# Mutations in a nanobody directed at acylphosphatase

An arginine set among aromatic residues in a helix was the most distinctive feature of this site on acylphosphatase. The binder was a 116-residue nanobody, numbered sequentially along its chain rather than by an antibody scheme. All structures and changes in binding came from computer prediction, and none was measured experimentally.

Target sequence: MCRAHVTVRGRVQGVAFRYFTKEKANSLGVKGWVRNLPDGRVECELEGRVDAVKSLIDFLREGPRLAKVTGLDVEWLEYSGRYNDFRIVF

Starting nanobody sequence: EVQLVESGGGLVQAGGSLRLFCAASGFTLNYDAMAWLRQAPGKRREWVALINLAGETLYADSVKDRFTISRDNAKNTVSLQMNSLKPEDTAIYFCARFKDDLIILWGQGTQVTVSS

Computed backbone of the complex, before any changes:
């Protein structure tokens, strides 16, 4: 079990990025949240099995076909155990 | 009153085609992303196609190159052209309105049945 804080740069807003992130997280059993930042980035926290969180990060690095991901930063954090689902937040 | 109404569903033989329509009232489609989703018997609802504010389109792999989503701003409608239909495409098809990457409005759905 692990937790990661991720920020995503590029053309990643207005392209359904958060929707597809949530769908992929649910399919992998990853919990946490995703949101748009005012500066155009996407920010998320991912918590779950190490292999599932790594798979979700790989998905985010590619992005959905409409997105153009230019960079991605990962900060690994201590597992918190406080997330029960994956949500889009504001 | 804000609503979405789907139409155009029906029974069709495998290999055939159908065109679904989604009429929007109470809002203008040209400011929102719109999508088609479907739910087959005993399965979870899955997304099929999306068209964003800029008119860019995205398709599920299972329907790519067979289905085409389009938007008619003059008629305030979104449509889904479905070609080369397979029995696996049998489902209730829903039109959905996105805001902030969330689905905020659903239609009632239209049944598509593809016979072998």
């Amino acid at each position: 079990m692990c937790r990661a804080h991720v920020t995503v740069r590029g053309r990643v807003q207005g392209v359904a990025f958060r929707y597809f992130t949530k769908e992929k997280a649910n399919s992998l059993g990853v919990k946490g949240w995703v949101r748009n930042l005012p500066d155009g980035r996407v920010e998320c926290e991912l918590e779950g099995r190490v292999d599932a969180v790594k798979s979700l990060i790989d998905f985010l690095r590619e992005g959905p076909r409409l997105a153009k991901v230019t960079g991605l930063d990962v900060e690994w954090l201590e597992y918190s155990g406080r997330y029960n689902d994956f949500r889009i937040v504001f | 009153e804000v609503q979405l109404v789907e139409s155009g569903g029906g029974l069709v033989q495998a290999g055939g085609s159908l065109r679904l329509f989604c009429a929007a009232s109470g809002f203008t489609l040209n400011y929102d992303a719109m999508a088609w989703l479907r739910q087959a018997p005993g399965k979870r609802r899955e997304w099929v196609a999306l068209i964003n504010l800029a008119g860019e389109t995205l398709y599920a792999d299972s329907v790519k190159d067979r289905f085409t989503i389009s938007r008619d701003n003059a008629k305030n409608t979104v449509s889904l052209q479905m070609n080369s239909l397979k029995p696996e495409d049998t489902a209730i098809y829903f039109c959905a309105r996105f805001k902030d990457d969330l689905i905020i409005l659903w239609g009632q759905g239209t049944q598509v049945t593809v016979s072998s």

On the target, that arginine, R18, shared its helix with F17, Y19, F20 and K22. Loops supplied R11, G14, V15, A16, R65, L66 and F90, and a strand supplied I88. Each design introduced one mutation into the parent sequence, meaning the best design up to that point, and was compared with it.

## 1. Position 52, asparagine to valine

N to V at position 52, in CDR2, was predicted to be beneficial. Both side chains only grazed the target's G14 and L66, so the contacts did not explain the gain, although nonpolar valine may have suited these nonpolar neighbours better. The mutation entered the parent sequence.

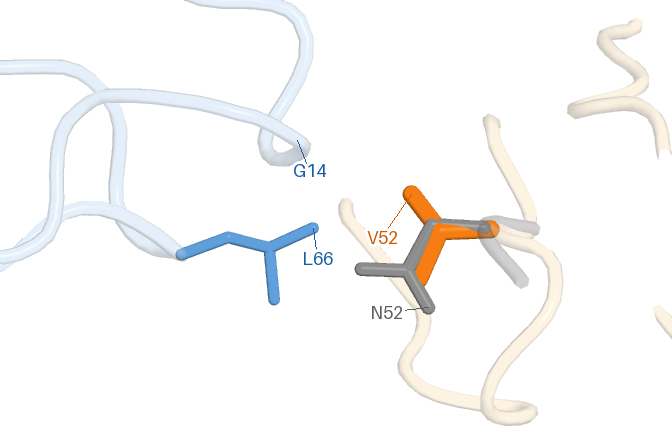
N to V at position 52, with the old side chain in gray, the new one in orange and the target's G14 and L66 in blue. Only one of the repeated predictions is pictured each time, with dashes for its possible hydrogen bonds; only those that persist from model to model count as bonds in the text.

## 2. Position 98, phenylalanine to methionine

F to M at position 98, in CDR3, gave a better predicted binder. Methionine lay against the target's Y19, as phenylalanine had, and the nanobody's L50 gained contact with the target's A16. A slimmer, more flexible side chain may have let the surfaces settle together. M98 was carried forward.

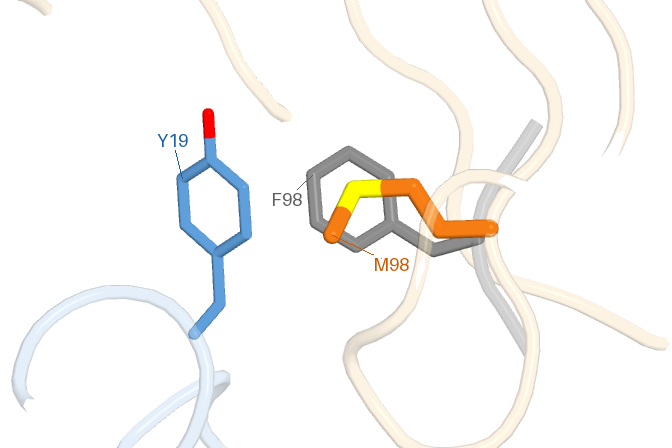
F to M at position 98, beside the target's Y19.

## 3. Position 58, leucine to arginine

L to R at position 58, in CDR2, was predicted to weaken binding greatly. Leucine had rested against the target's F20, R65 and L66, whereas arginine yielded no reliable model of the complex. Its length probably fitted poorly, and its positive charge may have been repelled by R65.

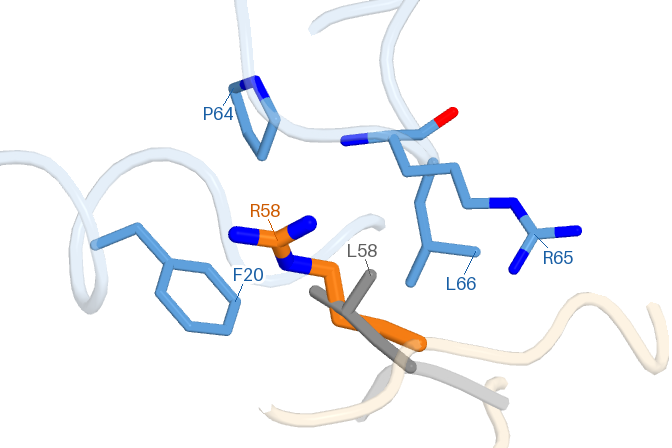
L to R at position 58, with the target's F20, R65 and L66.

## 4. Position 101, aspartate to serine

D to S at position 101, in CDR3, was predicted to be highly deleterious. Aspartate had packed against the target's A16, R18 and Y19, hydrogen-bonded to the backbone of F17, R18 and Y19, and formed a salt bridge with R18. The serine variant could not be placed with confidence, suggesting that a neutral hydroxyl was no substitute for the carboxylate.

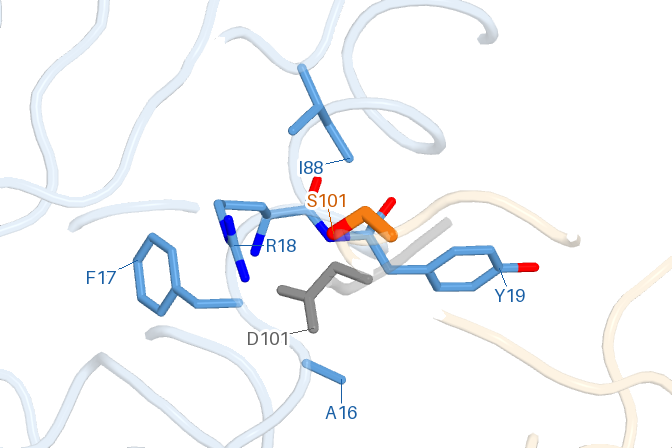
D to S at position 101, overlaid on the parent's pose, with the target's A16 to Y19.

## 5. Position 101, aspartate to tyrosine

With D to Y at position 101, the nanobody was far less likely to bind, by the model. No dependable binding geometry emerged. Tyrosine removed the charge that had paired with the target's R18, and its ring was probably too bulky to approach the helix backbone.

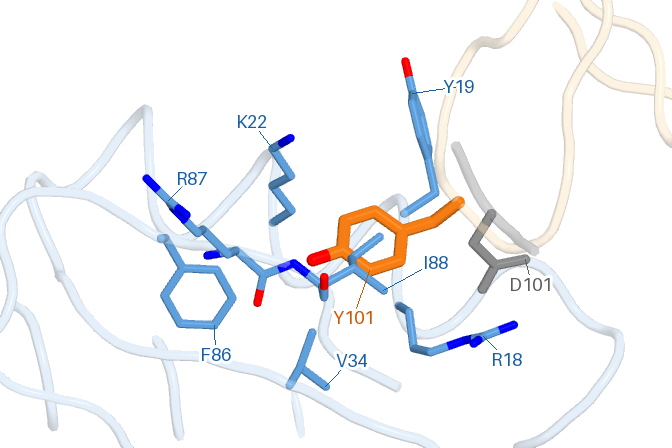
D to Y at position 101, overlaid on the parent's pose, near the target's R18, Y19 and K22.

## 6. Position 58, leucine to tryptophan

L to W at position 58 produced a much poorer predicted binder, with no trustworthy pose. Tryptophan is largely hydrophobic, like leucine, so the likely difficulty was fitting its double ring beside the target's F20, R65 and L66.

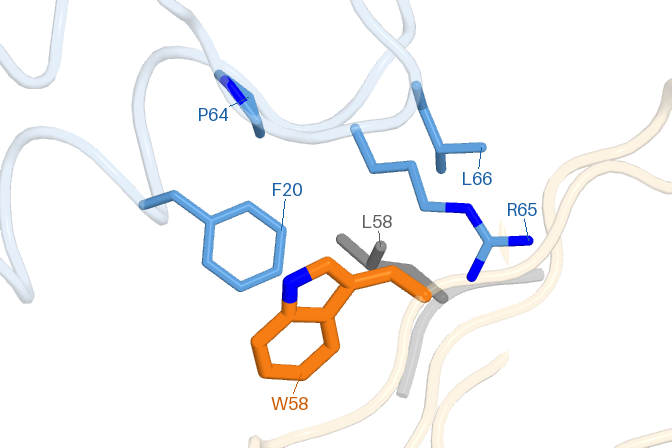
L to W at position 58, with the target's F20, R65 and L66.

## 7. Position 101, aspartate to leucine

D to L at position 101 was predicted to weaken binding severely. The complex could not be modelled reliably. Leucine resembles aspartate in shape but can form neither side-chain hydrogen bonds nor a salt bridge with the target's R18, so filling the space appeared insufficient.

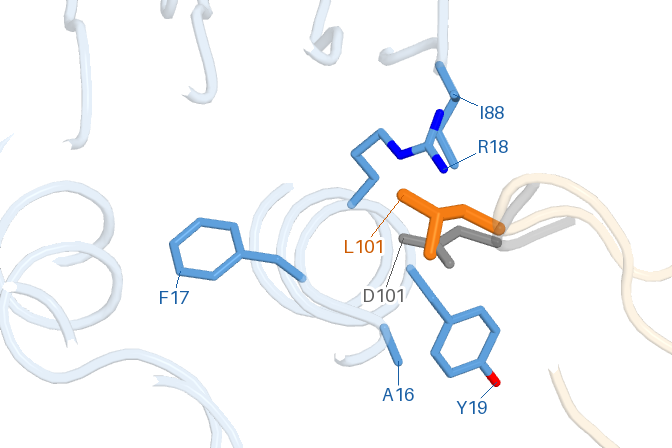
D to L at position 101, overlaid on the parent's pose, with the target's A16 to Y19.

## 8. Position 101, aspartate to glycine

D to G at position 101 was predicted to be strongly deleterious, and the nanobody's placement became uncertain. Glycine has no side chain to clash, which pointed to the loss of aspartate's bonds with the target helix as the cause. Added loop flexibility may have contributed.

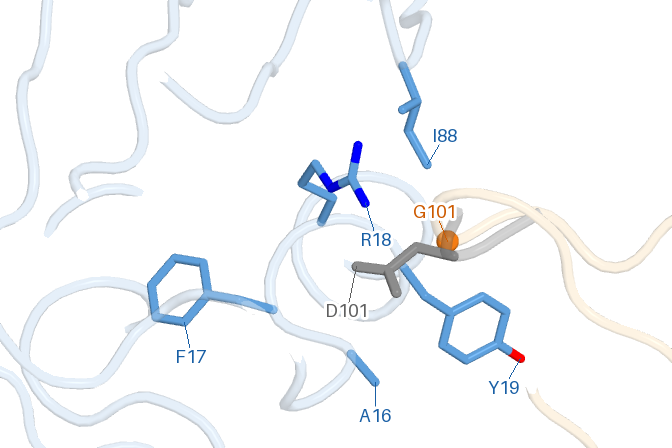
D to G at position 101, with the target's A16 to Y19.

## 9. Position 58, leucine to threonine

L to T at position 58 was predicted to strengthen binding. Threonine kept leucine's packing against the target's F20 and L66 but no longer touched R65. A shorter side chain may have relieved crowding while still offering a methyl group to the hydrophobic residues. T58 joined V52 and M98 in the parent sequence.

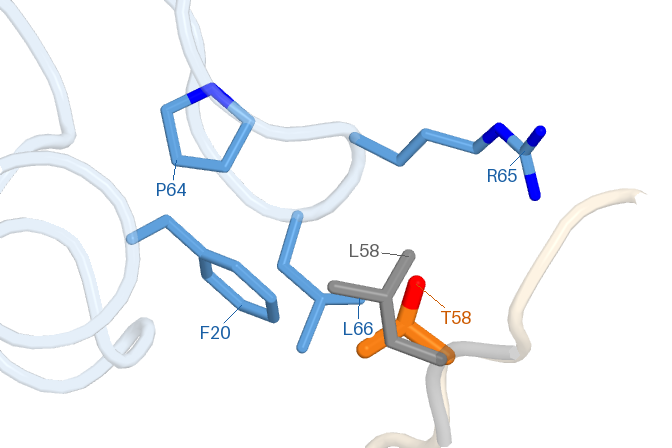
L to T at position 58, with the target's F20, R65 and L66.

## 10. Position 56, glutamate to aspartate

E to D at position 56, in CDR2, was predicted to be neutral. The shorter acid still touched the target's L66 but lost the salt bridge to R11, suggesting that this ion pair contributed little. The parent sequence kept E56.

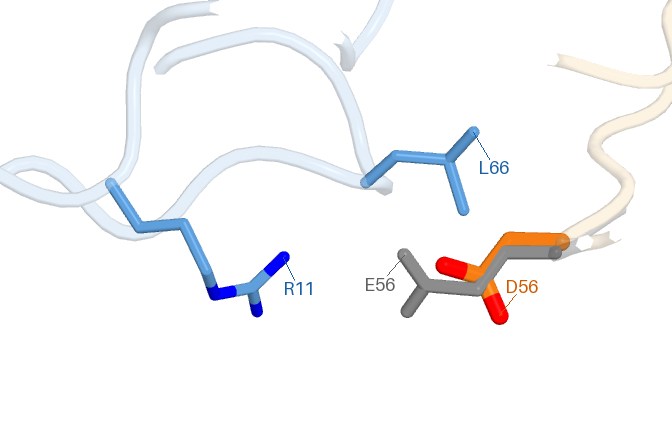
E to D at position 56, with the target's R11 and L66.

## 11. Position 100, aspartate to arginine

D to R at position 100, in CDR3, made binding much less likely, by the model. Arginine preserved the contact with the target's F90 and added a backbone hydrogen bond to R18. Elsewhere, however, the nanobody's L50, V52 and T58 lost their packing against the target's A16, V15 and F20, respectively. A long, positive side chain near R18 may have shifted the nanobody enough to loosen CDR2.

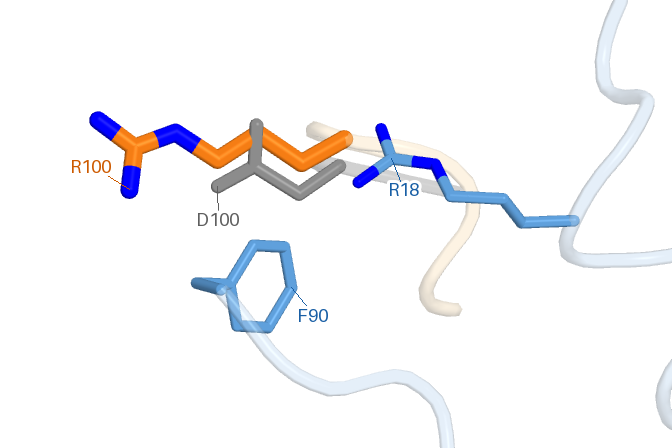
D to R at position 100, with the target's R18 and F90.

## 12. Position 58, threonine to lysine

T to K at position 58 gave a far poorer predicted binder. Threonine's fit against the target's F20 and L66 gave way to an uncertain pose. Like arginine, lysine probably brought too much length, along with a positive charge near the target's R65.

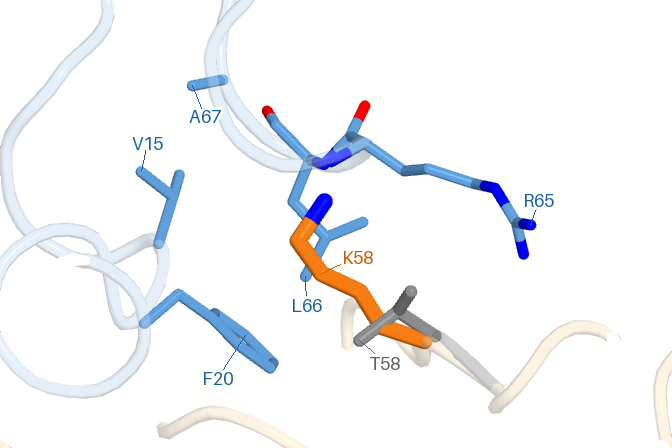
T to K at position 58, overlaid on the parent's pose, with the target's F20, R65 and L66.

## 13. Position 58, threonine to tyrosine

T to Y at position 58 was predicted to be very deleterious. No convincing complex was obtained. Tyrosine is uncharged, so this result, like that for tryptophan, suggested that bulk alone was enough to disrupt packing at the target's F20 and L66.

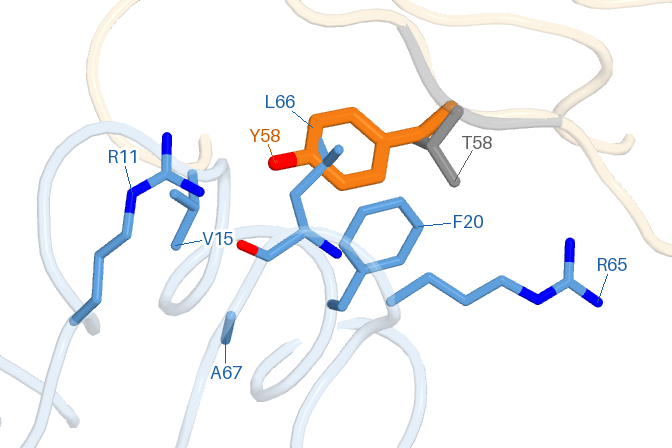
T to Y at position 58, overlaid on the parent's pose, with the target's F20, R65 and L66.

## 14. Position 102, leucine to tyrosine

L to Y at position 102, in CDR3, was predicted to weaken binding substantially. Tyrosine retained leucine's contacts with the target's I88 and F90 and added a hydrogen bond to the I88 backbone. These contacts did not account for the decline, though the rigid ring may have fitted less well.

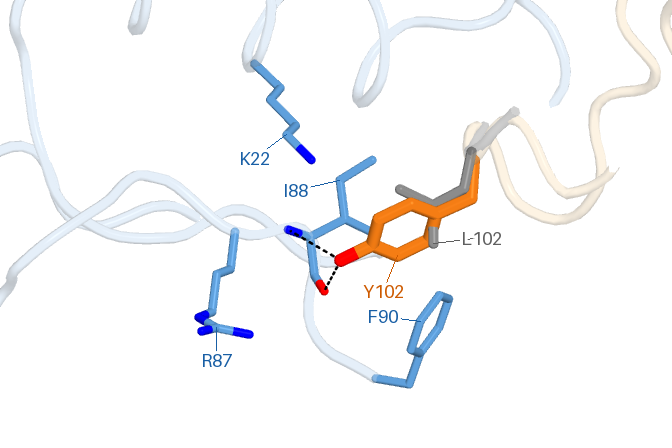
L to Y at position 102, with the target's I88 and F90.

## 15. Position 101, aspartate to valine

After D to V at position 101, the design was far less likely to bind, by the model. Its orientation on the target was unresolved. Valine could supply neither aspartate's hydrogen bonds to the backbone of the target's F17 and R18 nor its salt bridge, which probably explained the loss.

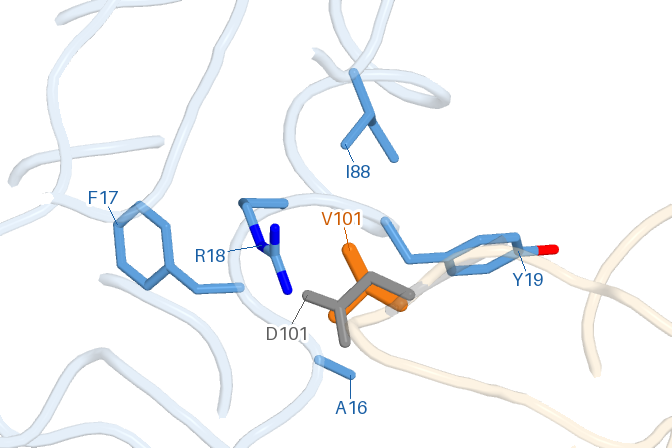
D to V at position 101, with the target's A16 to Y19.

## 16. Position 102, leucine to phenylalanine

L to F at position 102 yielded a much poorer predicted binder. Phenylalanine met the same target residues as leucine, I88 and F90, leaving no obvious cause in the contacts. Because it lacks tyrosine's hydroxyl, the aromatic ring they share was the likelier problem in both designs.

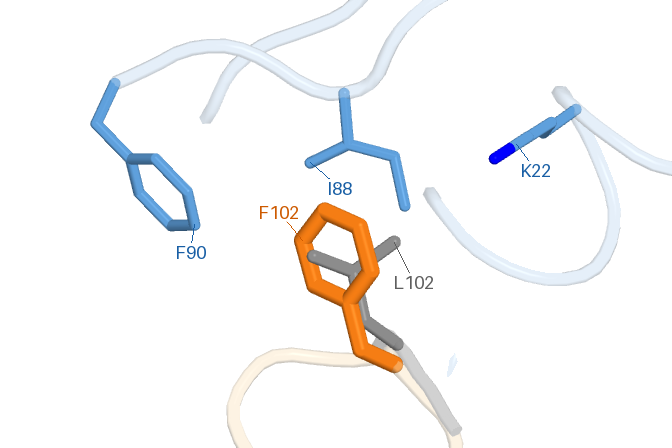
L to F at position 102, with the target's I88 and F90.

## 17. Position 101, aspartate to glutamate

D to E at position 101 was predicted to be deleterious, though less so than the uncharged replacements. Glutamate kept aspartate's packing, salt bridge and backbone hydrogen bonds, and bonded to the backbone of the target's A16 and Y19 as well. The nanobody's L50 also gained contact with the target's Y19. These additions did not explain the decline, but the longer side chain may have strained the loop. D101 was retained.

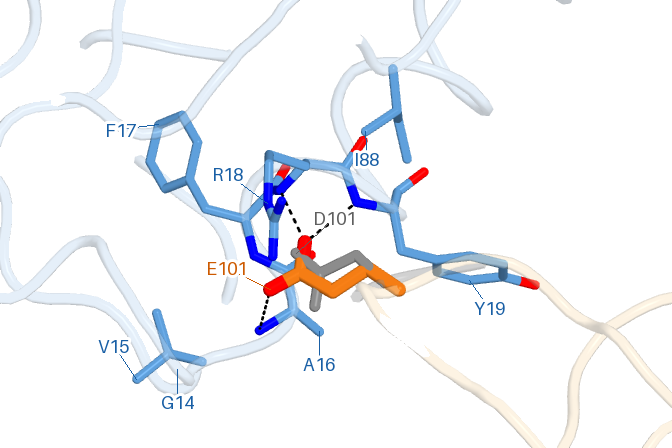
D to E at position 101, with the target's A16 to Y19.

## Final design and preferences of the target

Design 9 was the best overall, combining N to V at position 52, F to M at position 98 and L to T at position 58. It was a far better predicted binder than the starting nanobody, and its interface was modelled with confidence.

Final nanobody sequence: EVQLVESGGGLVQAGGSLRLFCAASGFTLNYDAMAWLRQAPGKRREWVALIVLAGETTYADSVKDRFTISRDNAKNTVSLQMNSLKPEDTAIYFCARMKDDLIILWGQGTQVTVSS

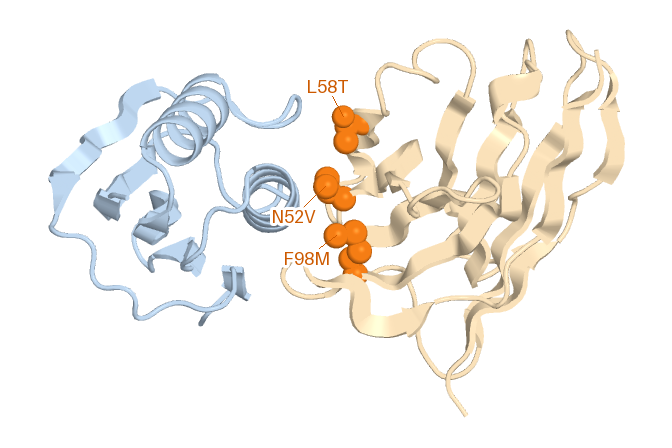
The final complex, with the target in pale blue, the nanobody in pale orange and the side chains that differ from the start as orange spheres.

Above all, the predictions favored aspartate at nanobody position 101, pairing with the target's R18 and hydrogen-bonding to the helix backbone. Around it they favored modestly sized side chains on the target's hydrophobic surface: valine at 52 against V15 and L66, threonine at 58 against F20 and L66, methionine at 98 against Y19, and leucine at 102 against I88 and F90. Either acid served at position 56. The nanobody's W47, L50, Y59, D61 and I103 also met the target, but were not varied.

The predictions disfavored any tested replacement of D101, long positive side chains at 58 and 100, and aromatic rings at 58 and 102. Extra hydrogen bonds did not compensate in the designs that gained them, so this target appeared to reward a well-placed carboxylate surrounded by compact, uncrowded packing.